Biochemist: An arginine stands out among the largely aromatic side chains at this site on a MORN repeat-containing protein from Paenibacillaceae.

The target sequence is: MSMQNGLGTEYYPSGRVRYVGEFKDGIYHGTGKVYWETNGILMYEGELKDGDFNGHGTSYFSDGRLCHKGMFKDGRPSFQ

The starting minibinder is: KLSEKEAEKLAKELEEKIKSRGIPIEFKRKKSKSPIENLMDLAFDVAMEGYLIEEYEKIAKLIEQ

How do they meet?

Structural biologist: Every structure and outcome here is a computed prediction, not a laboratory measurement. That arginine, target Arg76, forms salt bridges with Asp41 and Asp45 on the binder's second helix. Nearby, binder Phe44 and Met48 cover hydrophobic surface, while the third helix lies against target Phe61, Arg65, Cys67 and Phe79.

Biochemist: Does F44N+D45E leave binding increased, decreased or unchanged?

Structural biologist: Decreased, in the prediction. Binder Phe44 originally rests against target Cys67, Arg76 and Pro77. Asparagine substitutes a small polar group for that ring, while glutamate lengthens an acid paired with Arg76. The candidate has no reliable bound arrangement, so the two effects can't be separated. The start remains the working design.

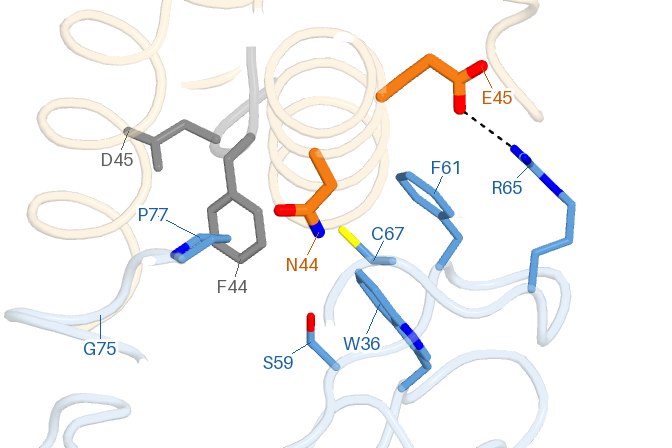
F44N+D45E, with old side chains in gray, new ones in orange and target residues, including Cys67 and Pro77, in blue. Dashes in these pictures mark polar contacts in a single prediction; the text goes by what most predictions agree on, which may be fewer bonds.

Biochemist: How would you rate A47M?

Structural biologist: Most likely harmful to predicted binding. Ala47, on the binder's second helix, sits against target Phe61. Methionine may be too long for that space, though its placement is too uncertain to confirm crowding.

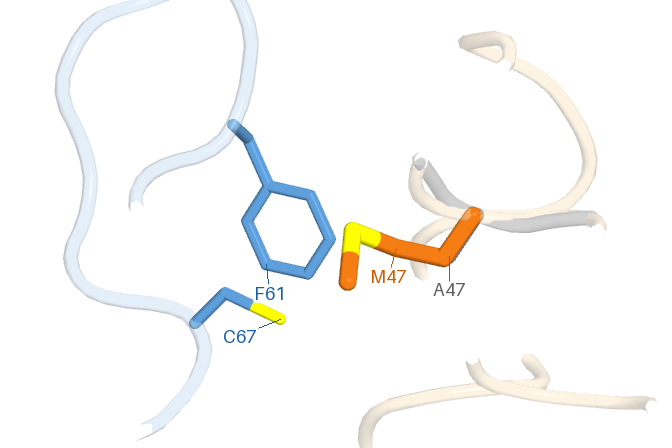
A47M, overlaid on the earlier design's pose, beside target Phe61 and Cys67.

Biochemist: Your verdict on D41W+F44V: tighter, looser or the same?

Structural biologist: Looser, as modelled. Tryptophan cannot reproduce binder Asp41's salt bridge to target Arg76, and valine has much less reach than binder Phe44. Either loss could matter, and no dependable new contacts emerge.

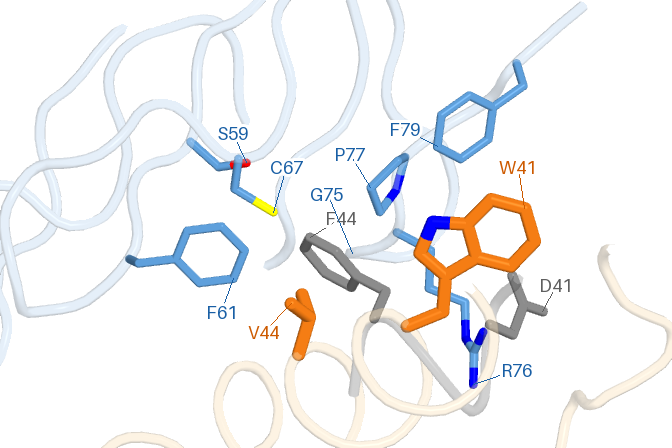
D41W+F44V near target Cys67, Arg76, Pro77 and Phe79.

Biochemist: True or false: D41E+Y56M makes a weaker binder.

Structural biologist: True, it is predicted to weaken. Tyr56, on the binder's third helix, lies against target Phe61 and Cys67 and hydrogen-bonds to the latter's backbone. Methionine lacks both its ring and its hydroxyl. Glutamate keeps the charge at binder position 41 but extends it farther. How this candidate would dock is unclear.

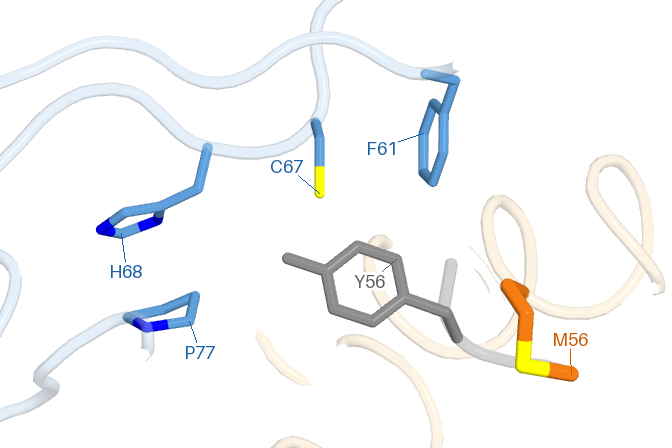
Y56M near target Phe61, Cys67, His68 and Pro77.

Biochemist: Is L14F+I53P stronger or weaker than the working design?

Structural biologist: Stronger, by prediction, so both replacements carry forward. Binder position 14, in the first helix, has no lasting target contact either way. Pro53 touches target Phe61 as isoleucine did, and binder Glu57 now leans on that ring too. However, binder Met48 loses target Met43, and binder Tyr56 loses its backbone hydrogen bond. Proline often suits the beginning of a helix and may help seat the third one, but neither replacement is tested alone.

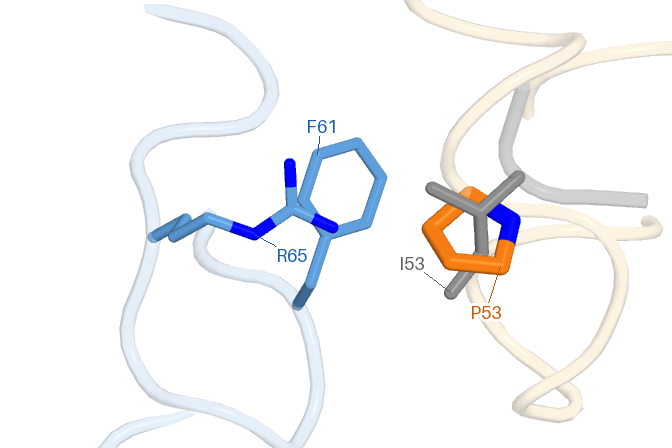
I53P beside target Phe61 and Arg65.

Biochemist: How would you classify the effect of Y56S+E57D on binding?

Structural biologist: A large predicted decrease. Serine removes the binder ring covering target Phe61 and Cys67. Aspartate shortens binder Glu57, which touches Phe61 and forms a salt bridge with target Arg65. Both may fall short of their partners, although there is no trustworthy pose to check.

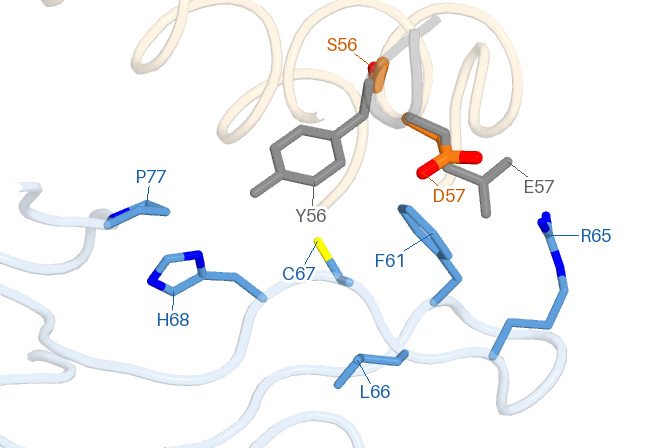
Y56S+E57D, overlaid on the earlier design's pose, with target Phe61, Arg65 and Cys67.

Biochemist: What rating does E54W get?

Structural biologist: Very harmful, going by the prediction. Glu54, on the binder's third helix, only grazes target Arg65, and the tryptophan candidate can't be placed with confidence. Losing a negative charge near the arginine might contribute, but the contacts don't explain so large an effect.

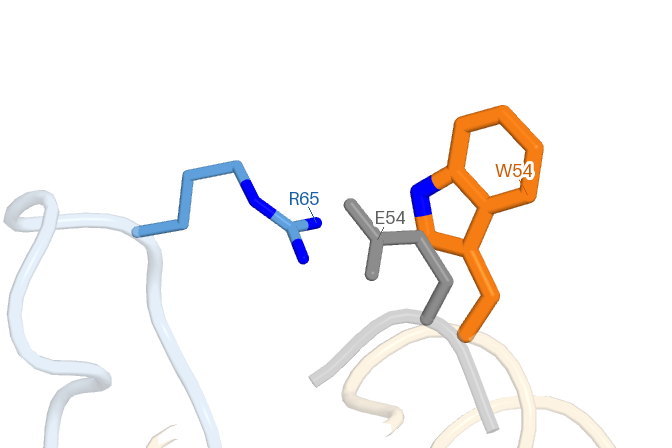
E54W beside target Arg65.

Biochemist: Tighter, looser or the same with D41V+F44L?

Structural biologist: Much looser, as computed. In the working design, binder Phe44 nestles among target Phe53, Ser59, Cys67, Phe72, Arg76 and Pro77. Leucine is hydrophobic but probably fills that pocket less well, and valine removes an acid facing Arg76. No convincing complex results, and either replacement could be responsible.

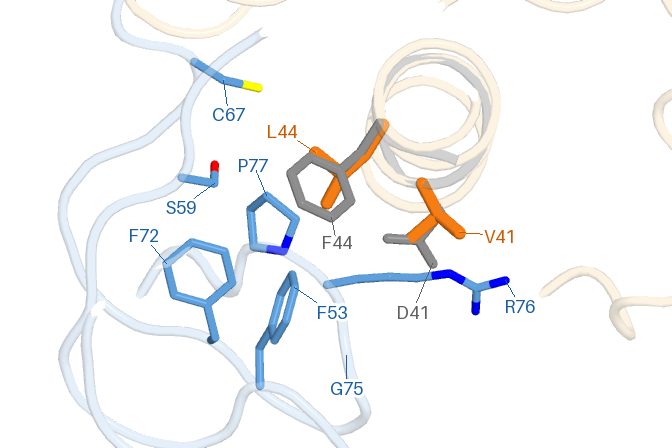
D41V+F44L, overlaid on the earlier design's pose, with target Phe53, Phe72 and Arg76.

Biochemist: True or false: M40A weakens binding.

Structural biologist: False, predicted binding strengthens, and Ala40 joins the working design. This second-helix position touches target Phe79 before and after, and binder Ala60 now reaches that ring too. My inference is that trimming the methionine lets Phe79 settle against the third helix.

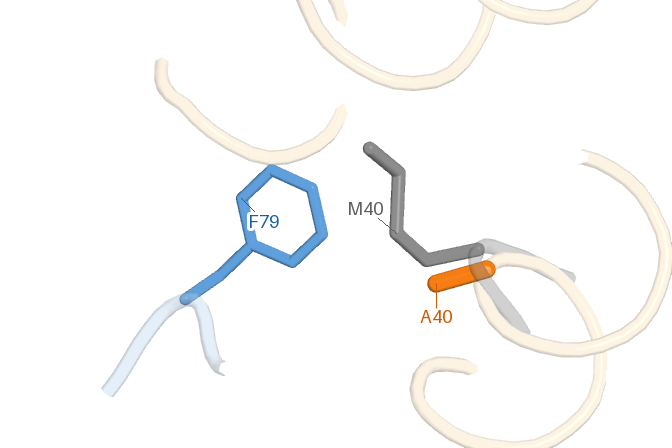
M40A beside target Phe79.

Biochemist: Is the E57Q candidate stronger or weaker?

Structural biologist: Neither, it is predicted to be about on par. Glutamine stays against target Phe61 but trades the Arg65 salt bridge for a hydrogen bond to target Leu66's backbone. Binder Glu54 takes over Arg65, and binder Tyr56 hydrogen-bonds to target His68. Meanwhile, binder Phe44 loses target Phe53 and Phe72, and binder Met48 shifts from target Cys67 to Met43. The gains and losses seem to cancel, and the working design keeps Glu57.

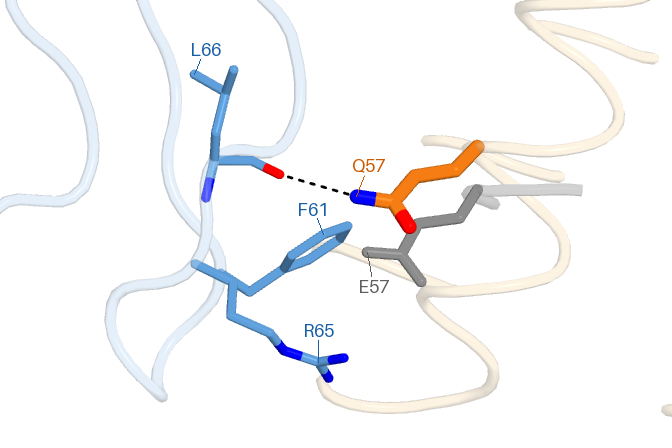
E57Q with target Phe61, Arg65 and Leu66.

Biochemist: Is binding increased, decreased or unchanged by F44Y+Y56H?

Structural biologist: Sharply decreased, the prediction says. Tyrosine adds a hydroxyl that binder Phe44's largely nonpolar pocket may not accommodate, while histidine offers target Phe61 and Cys67 a smaller, more polar ring. The bound geometry is unresolved, but simply keeping both positions aromatic appears insufficient.

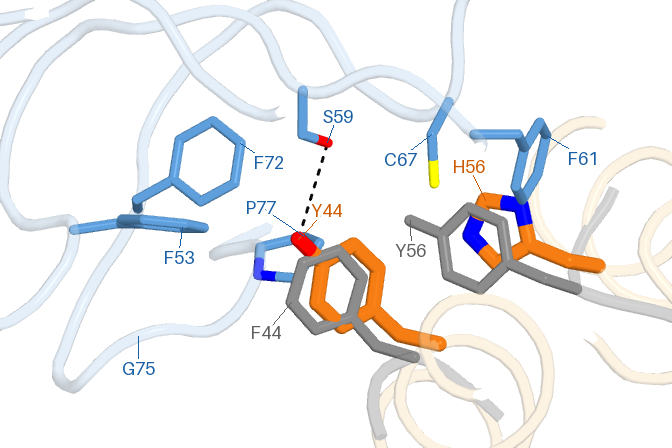
F44Y+Y56H among target Phe53, Phe61, Cys67 and Phe72.

Biochemist: How does D45E rate on its own?

Structural biologist: Most likely very harmful to modelled binding. Binder Asp45 pairs with target Arg76, whereas Glu45 finds no consistent partner. Binder Met48 also slips from target Cys67 to Met43. The charge is identical, so the extra methylene presumably puts the carboxylate out of position.

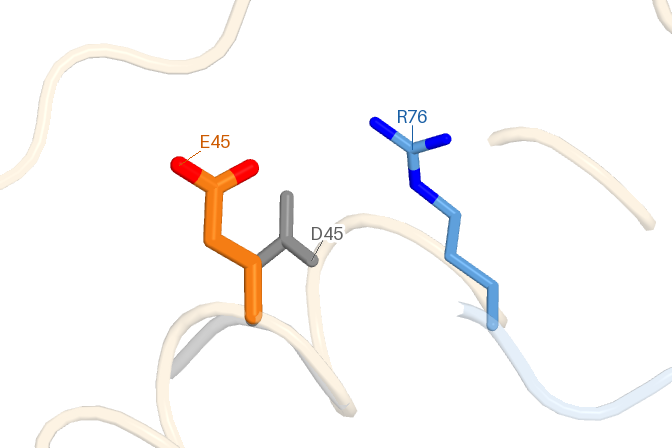
D45E beside target Arg76.

Biochemist: What is the verdict on F44A?

Structural biologist: Far looser, by prediction. Alanine still touches target Arg76 and Pro77 but gives up Phe53, Ser59, Cys67 and Phe72. Binder Met48 leaves target Trp36 and Cys67 for Phe53, and a new salt bridge from binder Glu54 to target Arg65 fails to compensate. This single replacement is the clearest sign that the pocket needs filling.

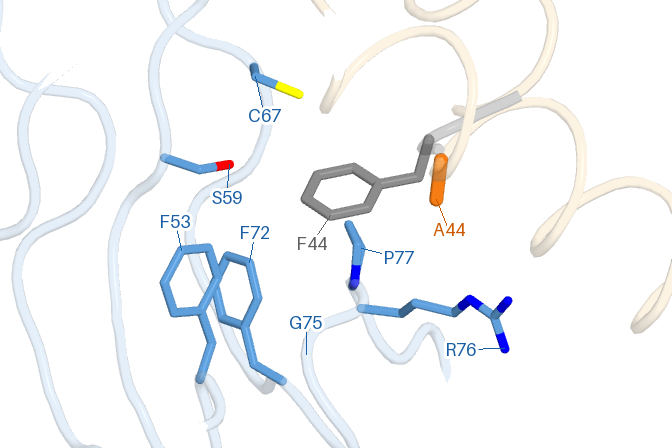
F44A among target Phe53, Ser59, Cys67, Phe72, Arg76 and Pro77.

Biochemist: True or false: D45L+A47V weakens the binder's hold.

Structural biologist: True, and the expected loss is large. Binder Leu45 cannot form the salt bridge to target Arg76 and makes no stable contact instead. Binder Val47 still meets target Phe61, while binder Ala60 loses target Phe79. The missing bridge would fit the D45E result, though valine's bulk may also contribute.

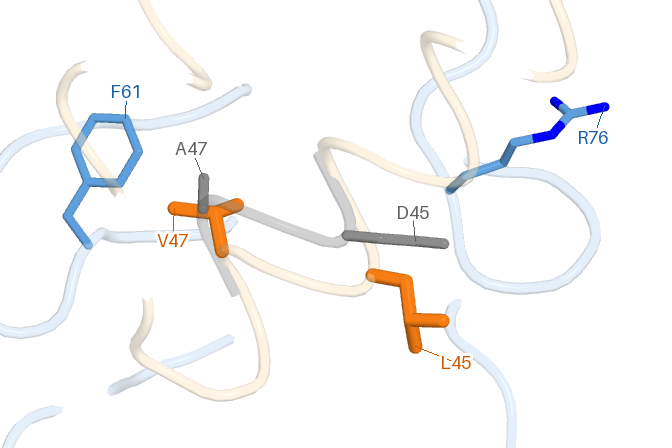
D45L+A47V with target Phe61 and Arg76.

Biochemist: Is F14L+E64Q stronger or weaker than the working design?

Structural biologist: Stronger in the prediction, and both replacements are kept. Binder position 14 returns to leucine, still without a persistent target contact. Gln64, on the third helix, rests on target Phe79 as glutamate did. Binder Tyr56 gains contact with target His68 and Pro77, including a hydrogen bond to the histidine. A neutral amide may suit Phe79 better than a charge, but the credit could belong to either replacement.

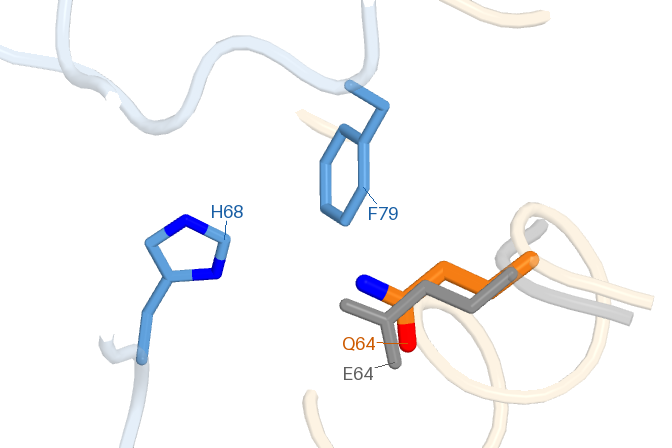
E64Q with target His68 and Phe79.

Biochemist: How would you classify the effect of E37R+M48Y?

Structural biologist: Predicted binding is greatly decreased. Binder Tyr48 keeps methionine's contacts with target Trp36, Met43 and Cys67 and adds hydrogen bonds to the backbones of target Met43 and Tyr60. Binder position 37, in the second helix, has no regular target partner before or after. Elsewhere, binder Lys33 no longer sits near the like charge of target Arg76, but binder Asp41 loses its salt bridge to that arginine, and binder Phe44 loses target Phe53. Those losses may outweigh the gains, whichever replacement causes them.

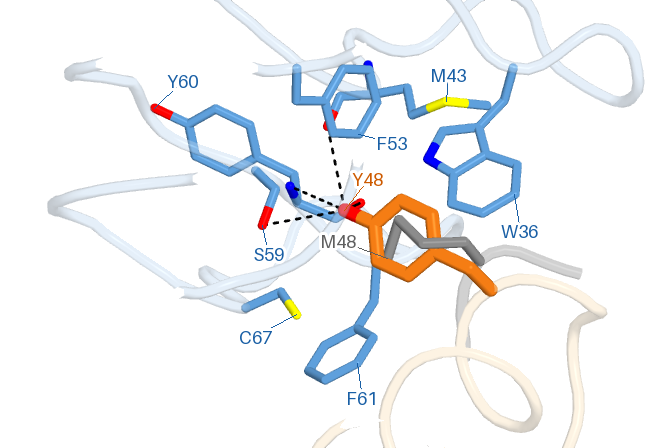
M48Y among target Trp36, Met43, Tyr60 and Cys67.

Biochemist: Which design comes out best overall?

Structural biologist: The one carrying M40A+I53P+E64Q relative to the start. It is predicted to bind far better, with a confidently modelled interface.

Its sequence is: KLSEKEAEKLAKELEEKIKSRGIPIEFKRKKSKSPIENLADLAFDVAMEGYLPEEYEKIAKLIQQ

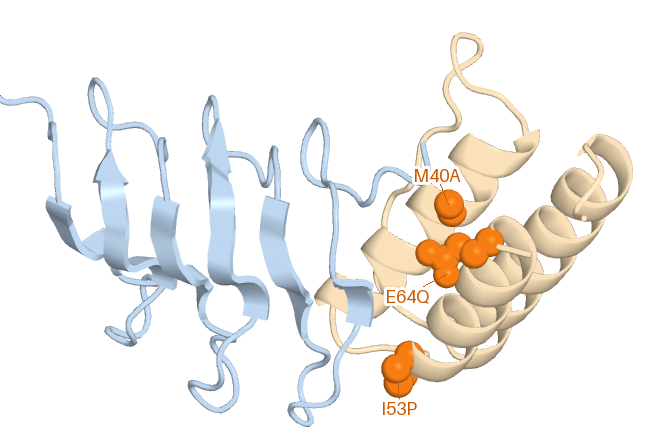
The whole final complex, with the target pale blue, the binder pale orange and the M40A+I53P+E64Q side chains as orange spheres.

Biochemist: So what does this target want from a binder?

Structural biologist: On the binder's second helix, the predictions favor Phe44 filling the pocket beside target Arg76, with Asp41 and Asp45 pairing with that arginine. Single replacements support the ring at 44, the short acid at 45 and a small side chain at 47. The case for Asp41, and for flexible Met48 against target Trp36, rests on paired replacements.

On the third helix, they favor Pro53, Tyr56 and Glu57 around target Phe61, with glutamine about as good at 57. Around target Phe79, they favor uncharged packing from binder Ala60, Ile63 and Gln64, with a small residue at 40. Positions 53, 56 and 64 are likewise judged only in pairs.

They disfavor shrinking binder Phe44, lengthening Asp45 or Ala47, and putting tryptophan at 54. Every candidate that gives up Asp41 or Tyr56 also fares worse, and extra hydrogen bonds appear to be a poor trade when the pocket packing and a bridge to target Arg76 suffer.